Substitutions in an antibody Fv against a DUF5666 domain-containing protein, one candidate at a time

The target is a DUF5666 domain-containing protein from a Pseudomonadota bacterium, and the sequence shown may be one domain of it.

Target sequence: MFNRKGALLSLSLLLTAPLAVAHHSTANFDQTKEQTITGVVSYFAFTNPHSYIDLEATADPQSGKAEPYKVFAPGRVLLIRYDWLLPDLKAGDKVTITGAPDRKDPHFMYLKSITFASGKVWQRSQQIPE

Starting VH and VL, numbered sequentially along each chain: VH: DVQLQESGPSLVKPSQTLSLTCSVTGDSVTSNSWSWIRKFPGNRLEYMGYVSQSGSAYYNPSLKSRISITRDTSKNQYYLDLNSVTTEDTATYYCANYNGYYWGQGTLVTVSA VL: DIVLTQSPATLSVTPGNSVSLSCRASQSIDIFLHWYQQKSHESPRLLIKAADFRMSGIPSRFSGSGSGTDFTLSINSVETEDFGMYFCQQFYSEPWTFGGGTKLEIK

Structure prediction before any mutation:
Amino acid sequence: MFNRKGALLSLSLLLTAPLAVAHHSTANFDQTKEQTITGVVSYFAFTNPHSYIDLEATADPQSGKAEPYKVFAPGRVLLIRYDWLLPDLKAGDKVTITGAPDRKDPHFMYLKSITFASGKVWQRSQQIPE
Amino acid sequence: DVQLQESGPSLVKPSQTLSLTCSVTGDSVTSNSWSWIRKFPGNRLEYMGYVSQSGSAYYNPSLKSRISITRDTSKNQYYLDLNSVTTEDTATYYCANYNGYYWGQGTLVTVSA
Amino acid sequence: DIVLTQSPATLSVTPGNSVSLSCRASQSIDIFLHWYQQKSHESPRLLIKAADFRMSGIPSRFSGSGSGTDFTLSINSVETEDFGMYFCQQFYSEPWTFGGGTKLEIK
């Protein structure tokens, strides 16, 4: 008699999904804190479900040394909905970014605002989920 | 609420400069980018340009440097100057923020000898 | 310049029926498209931003769809207050341009 208690198939499907979901969570960032960095964009990924900005930047202009930072941002669709235009950001631009630092490594940040090379300021709308 | 109101002449002679004012209430003129858009007879709309939050401006190339968009932060106003007008500049002129969330009522400007 | 072609130029409809308005771009504009309504003697009103995002206060009978070059504004069960002009506007590449408009009128 085949007594299957129904536990055989559900476990393997759960193990393949969680890592991809975790990369889109803002829980790793301390939203109660802000840090501001200034530097030069090396790469901008304008994608879904999230975008990101790589840049060589410093939090202390007196240090004289830029370090690599990665700043996560809402996905392409949300950026477009809230008035991020295609010419606003490209590699080589000098920008100032304020964002929430990662709880473990402050070289990772979640975008709160950016001043583009043009002087335009973009602020993350409170209507965008964290 | 943000409100925009156009003011200026309703009649301008050819070759003169068309000058319009947009008065902004409910927002600071430095907290947004502000544009001018015109609607020609026949319902054709043209995006003329905008002044950004930093005070720099973008102009539609079709206006060939005849256009200037400026602002005055103390009066909370921004302006359109369109030089060397012809009868083809007859239109209803709108002020708006650059992404079209807020619009003035529009003002008809006729260019006629 | 990016050309937006709206069709039909005029759309006659009996209130209660549903309609679709077309906007086609001369090149891909991703989702960088707004829809505006302009009633007689009024200023344009932004209905839909970024192809499909309905603005606050706009009735749910309005919806937008499309990406790339082919965009649609749908009005389910047209009401008498909906008659007027409808314009699409791209914000992908400067100069930003408008379509020629569709007049929605009572049949």

Everything below, structures and outcomes alike, is computed by models; nothing here has been measured at the bench.

Looking at VH asparagine 99 to glutamine today, made on the starting design, which is the first incumbent. Predicted call: does next to nothing to binding, so the incumbent stays. Position 99 is in CDR-H3. Asn99 hydrogen-bonds to the target's Asp83 and rests against it; Gln99 keeps the packing but not the hydrogen bond. VL Trp96 also loses its contact with target Leu85. Glutamine has the same amide group on a longer chain, which may be why the swap is tolerated.

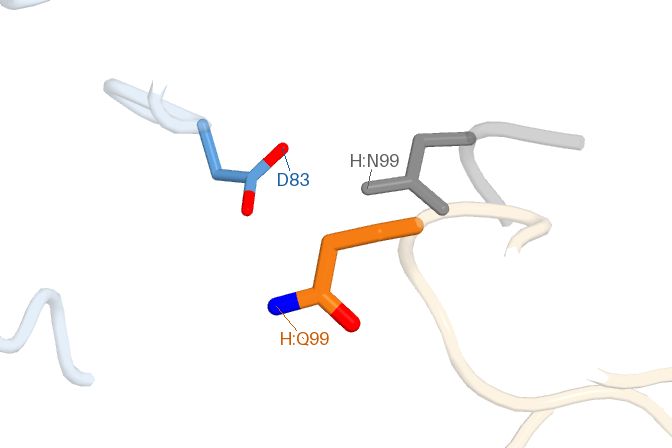
VH asparagine 99 to glutamine near target Asp83, with the old side chain in gray, the new one in orange and the target's residues in blue. Here and below, any dashes link polar atoms that lie close in one sampled model; the text goes by what most predictions agree on, which may be fewer bonds.

The VL aspartate 52 to glutamate variant's predicted binding to the target falls far below the incumbent's, and the substitution is dropped. In the incumbent, Asp52 in CDR-L2 forms a salt bridge with target Arg81. With glutamate, the model no longer places the binder with any confidence, so there are no new contacts to read. The charge is the same and only the length differs, so the likely inference is that this site has little room for a longer acid.

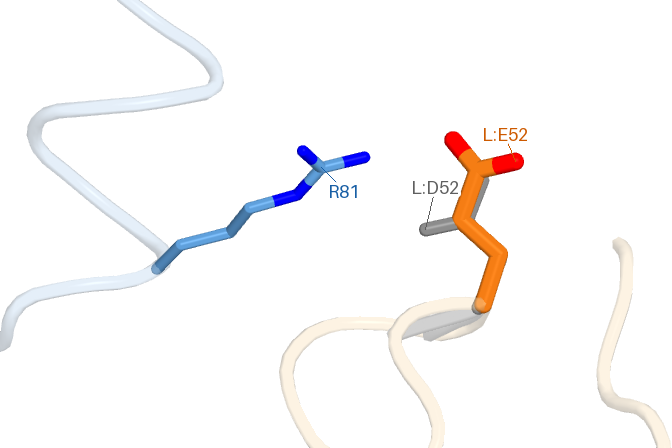
VL aspartate 52 to glutamate near target Arg81, with the variant laid onto the earlier design's pose.

Carrying VH tyrosine 98 to histidine with VL phenylalanine 32 to tyrosine, alanine 50 to phenylalanine and aspartate 52 to serine, the binder is, relative to the incumbent, predicted to be severely impaired in binding. None of the four is kept. Before the change, Tyr98 (CDR-H3) hydrogen-bonds to the backbone of target Asp83, Phe32 (CDR-L1) sits against Phe46, Ile80 and Leu86, Ala50 (CDR-L2) touches Ile80 and Arg81, and Asp52 holds its salt bridge with Arg81. Afterward the pose is too uncertain to interpret. Serine has no charge to pair with Arg81, which may contribute, but four changes at once cannot be separated.

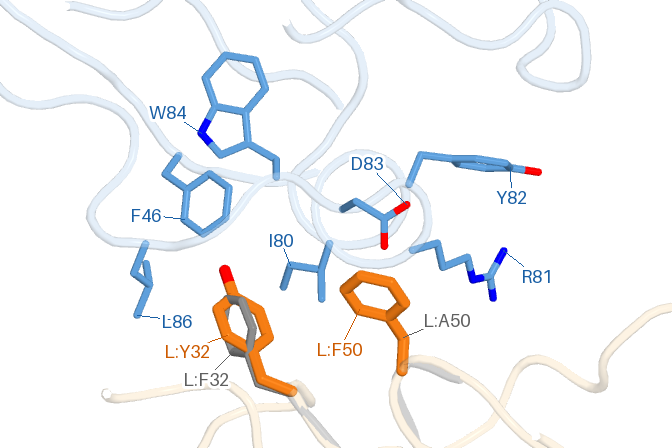
VL phenylalanine 32 to tyrosine and alanine 50 to phenylalanine, laid onto the earlier design's pose, near target Phe46, Ile80, Arg81, Tyr82, Asp83, Trp84 and Leu86.

Looking at another foursome today: VH asparagine 99 to glutamine with VL phenylalanine 32 to tyrosine, phenylalanine 91 to leucine and tryptophan 96 to valine. Predicted call: enhances binding. All four are carried forward and this becomes the incumbent. Gln99 now touches target Leu85 as well as Asp83. Tyr32 trades Phe46 and Leu86 for Leu85 and Pro87 while keeping Ile80. In CDR-L3, Leu91 gives up Ile80, stays on Leu85 and gains a backbone-to-backbone hydrogen bond with Leu86, while Val96 moves from Leu85 to Leu86. VH Ser52, Ser54 and Tyr98 gain contacts too, though VL Tyr92 loses Leu86. Smaller side chains at 91 and 96 may let the loops settle closer, but no single substitution can claim the gain.

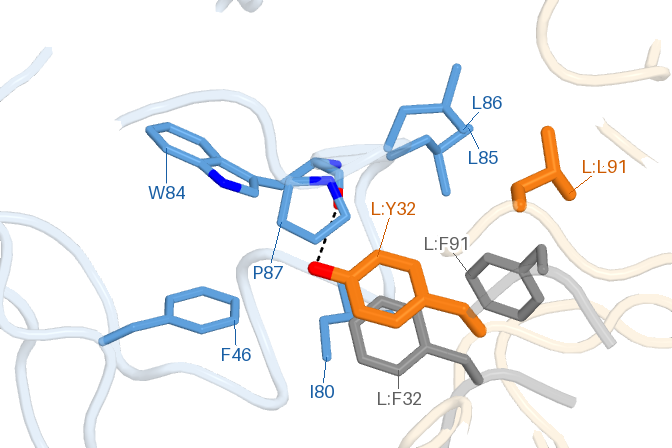
VL phenylalanine 32 to tyrosine and phenylalanine 91 to leucine near target Phe46, Ile80, Trp84, Leu85, Leu86 and Pro87.

The VL leucine 91 to proline variant's binding to the target is predicted to lag far behind the incumbent's, so leucine stays. Leu91 packs against target Leu85 and shares a backbone hydrogen bond with Leu86. Pro91 only grazes Leu85, and the backbone bond is gone. VH Tyr98, Gln99 and Tyr101 each lose a packing contact as well, while VL Tyr32 picks up Leu86. Proline's ring stiffens the chain and limits its backbone hydrogen bonding, which plausibly explains much of the drop.

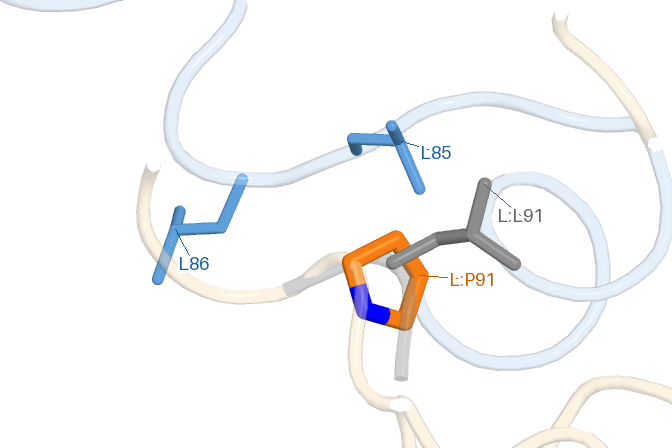
VL leucine 91 to proline near target Leu85 and Leu86.

Carrying VH tyrosine 98 to glycine, the binder is, relative to the incumbent, predicted to be impaired in binding, and the substitution is not kept. In the incumbent, Tyr98 lies against target Leu85, Leu86 and Lys120 and hydrogen-bonds to Lys120. Gly98 makes no lasting contact, and neighboring Gln99 loses Leu85. Glycine has no side chain and makes a loop more flexible, so a less ordered CDR-H3 is one possible reason.

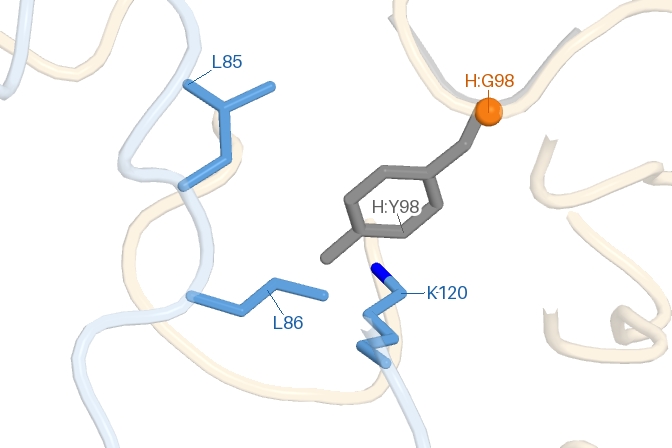
VH tyrosine 98 to glycine near target Leu85, Leu86 and Lys120.

Looking at VL aspartate 30 to glutamate today. Predicted call: reduces binding, so aspartate stays. Asp30, in CDR-L1, forms a salt bridge with target Arg76, and Glu30 forms one too. The contacts therefore don't account for the loss. The extra length of glutamate may suit the site less well, but that is only a guess from size.

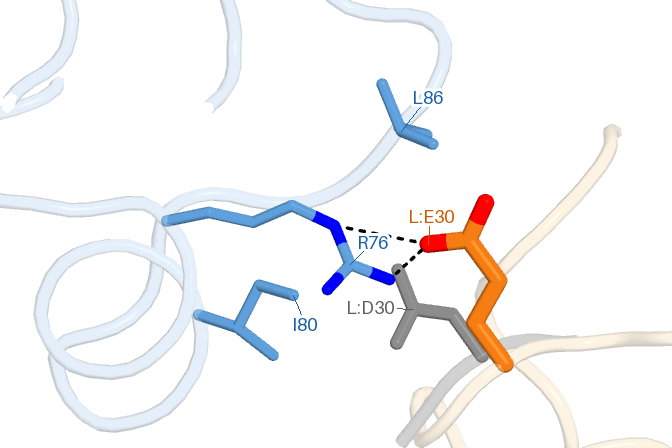
VL aspartate 30 to glutamate near target Arg76, Ile80 and Leu86.

The VH tyrosine 98 to glutamine variant's binding to the target is predicted to outperform the incumbent's, and Gln98 is carried forward. On contacts alone this is a surprise: Tyr98's packing on Leu85, Leu86 and Lys120 and its hydrogen bond to Lys120 give way to a light brush against Leu86 and Lys120. Elsewhere, VH Ser56 in CDR-H2 gains a hydrogen bond to the backbone of target Ser118. That may help, but the contacts don't really explain the improvement.

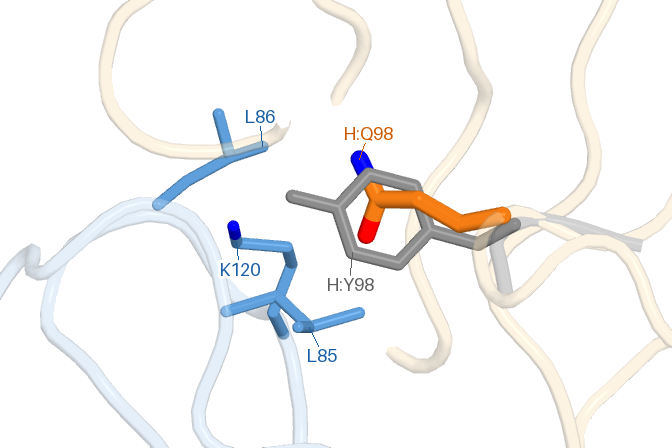
VH tyrosine 98 to glutamine near target Leu85, Leu86 and Lys120.

Carrying VL tyrosine 92 to arginine, the binder is, relative to the incumbent, predicted to be improved in binding, so Arg92 joins the incumbent. This CDR-L3 residue rests against target Pro87 both before and after. Arginine brings a positive charge and a long, flexible chain in place of an aromatic ring, yet no new contact appears, so the reason stays open.

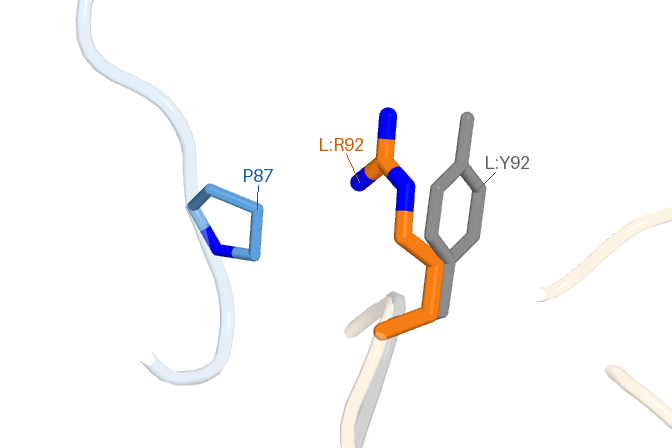
VL tyrosine 92 to arginine near target Pro87.

Looking at VH glutamine 53 to tyrosine and serine 56 to asparagine, with VL isoleucine 31 to leucine and glutamate 94 to leucine, today. Predicted call: leaves binding about where it is, and the incumbent stays. Tyr53 (CDR-H2) keeps its packing on target Val121 but loses the hydrogen bond to that residue's backbone. Asn56 still bonds to the backbone of Ser118, Leu31 still covers Val77 and Ile80, and Leu94 still sits on Leu86. VH Tyr50 and Ser52 lose Lys120, while VL Tyr32 gains Trp84. Mostly similar contacts fit a flat result, though gains and losses could be cancelling within the set.

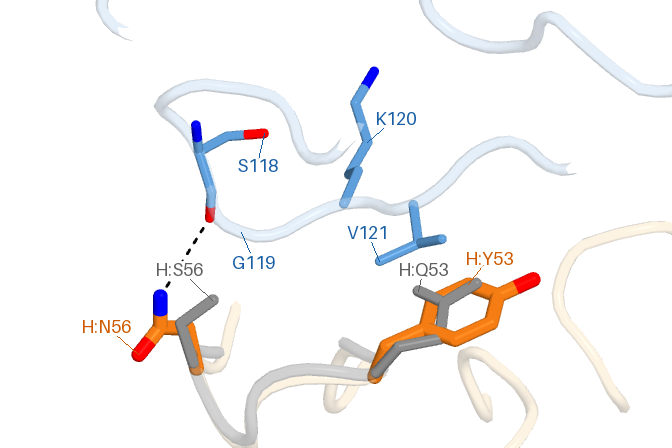
VH glutamine 53 to tyrosine and serine 56 to asparagine near target Ser118, Gly119, Lys120 and Val121.

The VL aspartate 30 to asparagine variant's binding to the target is predicted to underperform the incumbent's by a wide margin, and it is dropped. The salt bridge between Asp30 and target Arg76 disappears, leaving Asn30 in only slight contact with Arg76 and Ile80. Ile31 loses Val77, Ser56 loses its bond to Ser118, and Lys49 shifts from Arg81 to a salt bridge with Asp83. Asparagine is close to aspartate in size but carries no charge, so the missing charge is the likeliest cause.

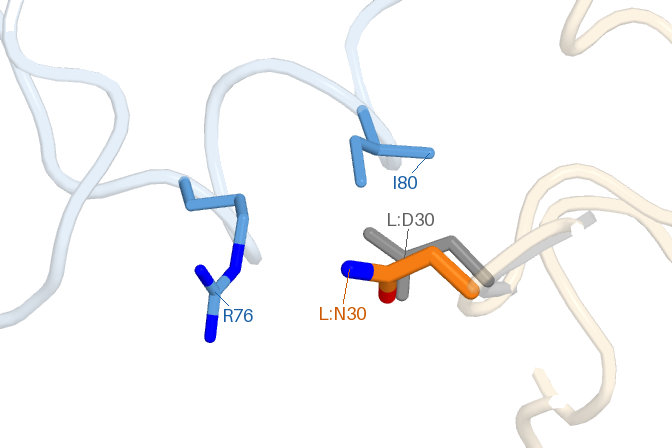
VL aspartate 30 to asparagine near target Arg76 and Ile80.

Carrying VH tyrosine 50 to phenylalanine and serine 54 to arginine, with VL isoleucine 31 to threonine and lysine 49 to glutamate, the binder is, relative to the incumbent, predicted to be drastically impaired in binding. None is kept. Tyr50 normally rests on target Lys120, Ser54 packs on and hydrogen-bonds with Gly119, Ile31 covers Val77 and Ile80, and the framework residue Lys49 holds Arg81 through packing and a bond to its backbone. The variant's pose can't be trusted. Threonine is smaller and more polar than isoleucine, a poorer match for Val77 and Ile80, but the blame can't be divided among the four.

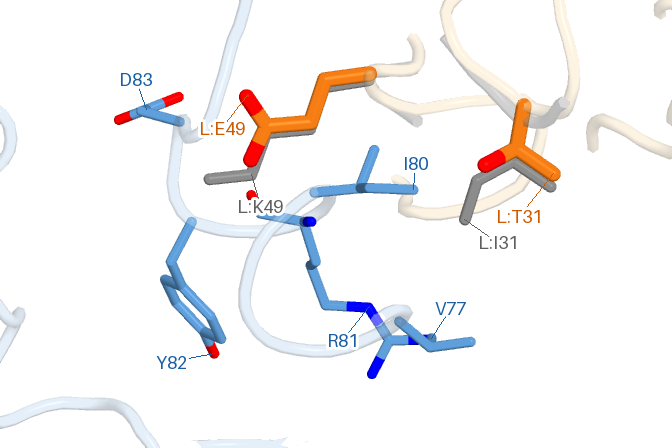
VL lysine 49 to glutamate and isoleucine 31 to threonine, laid onto the earlier design's pose, near target Val77, Ile80, Arg81, Tyr82 and Asp83.

Looking at VH glutamine 53 to tyrosine and tyrosine 101 to lysine, with VL phenylalanine 53 to leucine and glutamate 94 to leucine, today. Predicted call: sharply reduces binding, so the incumbent stays. VH Tyr53 again loses the bond to the Val121 backbone but keeps its packing. VL Leu53 stays on Arg81 and Leu94 on Leu86. The most visible change is in CDR-H3, where Tyr101 packs on and hydrogen-bonds to target Asp83, while Lys101 makes no stable contact. Losing that aromatic anchor is a reasonable suspect, but it is not isolated here.

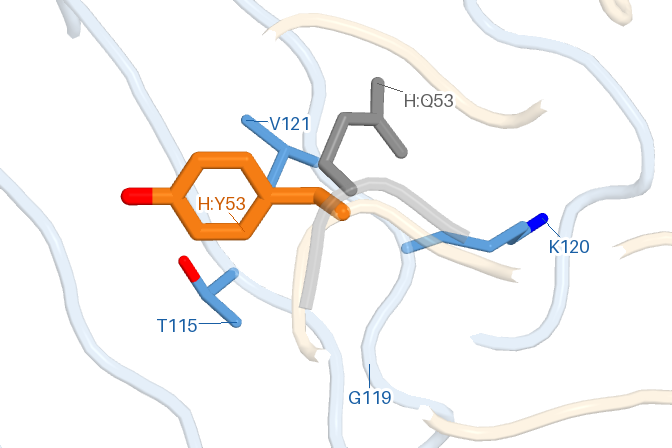
VH glutamine 53 to tyrosine near target Thr115, Gly119, Lys120 and Val121.

The VH serine 54 to histidine variant's binding to the target is predicted to roughly parallel the incumbent's, and serine stays. Ser54 packs on target Gly119 and hydrogen-bonds to its backbone through both its own backbone and its side chain. His54 keeps only the packing. Glycine has no side chain, which may leave space for the larger ring.

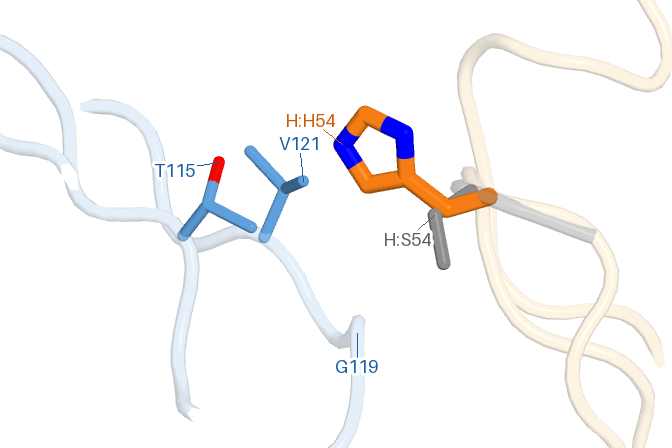
VH serine 54 to histidine near target Thr115, Gly119 and Val121.

Carrying VH glutamine 98 to asparagine, the binder is, relative to the incumbent, predicted to be about unchanged in binding, and glutamine stays. Gln98 only skims target Leu86 and Lys120, and Asn98 has no steady contact, though VL Glu94 gains a salt bridge with Lys120. Both residues are polar amides, which fits the similar result.

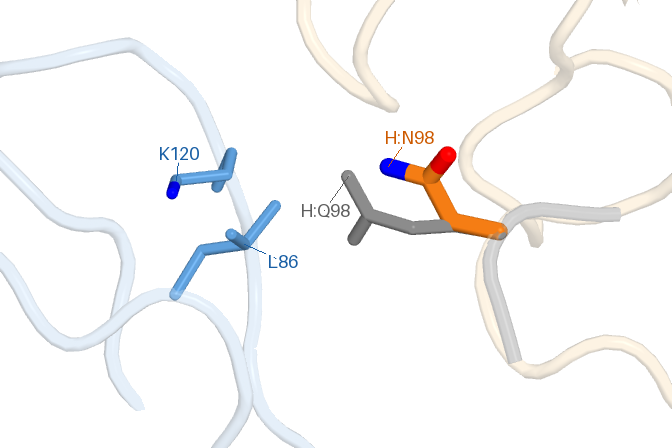
VH glutamine 98 to asparagine near target Leu86 and Lys120.

Looking at VH glutamine 99 to histidine today. Predicted call: reduces binding, so glutamine stays. Both side chains rest against target Asp83 and Leu85, so the contacts don't show why. Histidine's ring is more rigid than glutamine's chain and may fit less well.

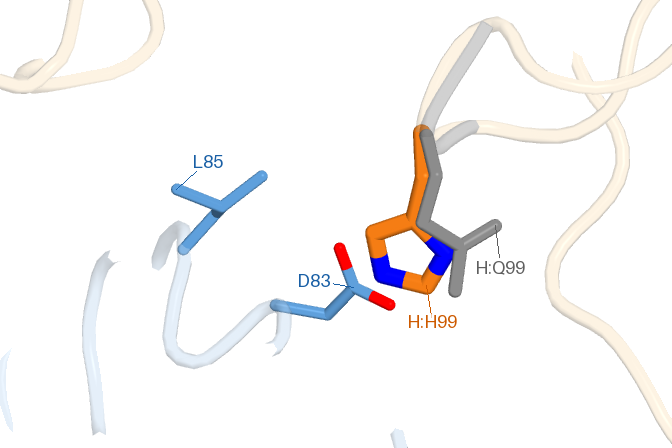
VH glutamine 99 to histidine near target Asp83 and Leu85.

The overall best is therefore the incumbent with VH Gln98 and Gln99 and VL Tyr32, Leu91, Arg92 and Val96, predicted to bind far better than the starting design: VH: DVQLQESGPSLVKPSQTLSLTCSVTGDSVTSNSWSWIRKFPGNRLEYMGYVSQSGSAYYNPSLKSRISITRDTSKNQYYLDLNSVTTEDTATYYCANQQGYYWGQGTLVTVSA VL: DIVLTQSPATLSVTPGNSVSLSCRASQSIDIYLHWYQQKSHESPRLLIKAADFRMSGIPSRFSGSGSGTDFTLSINSVETEDFGMYFCQQLRSEPVTFGGGTKLEIK

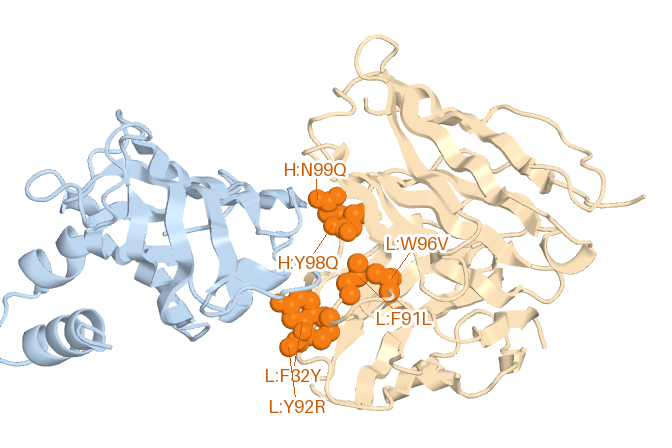
The whole final complex, with the target in pale blue, the binder in pale orange and the side chains that differ from the start as orange spheres.

What this target wants, as far as the predictions favor anything, starts with short acids in VL. Asp30 faces Arg76 and Asp52 faces Arg81; glutamate is disfavored at both, and so is losing the charge at 30. VL 91 should avoid proline, and leucine there belongs to a favored set with Tyr32, Val96 and VH Gln99. VL Ile31 covers Val77 and Ile80, where leucine passes within a neutral set. Arginine is favored over tyrosine at VL 92, for reasons the contacts leave open. In CDR-H3, position 98 favors a polar amide over tyrosine, with glycine worst of those tried alone, and position 99 favors glutamine over histidine. Keeping VH Tyr101 on Asp83 looks prudent, though lysine there was only tried in company. In CDR-H2, position 54 accepts serine or histidine against Gly119, while arginine appears only in a failed set.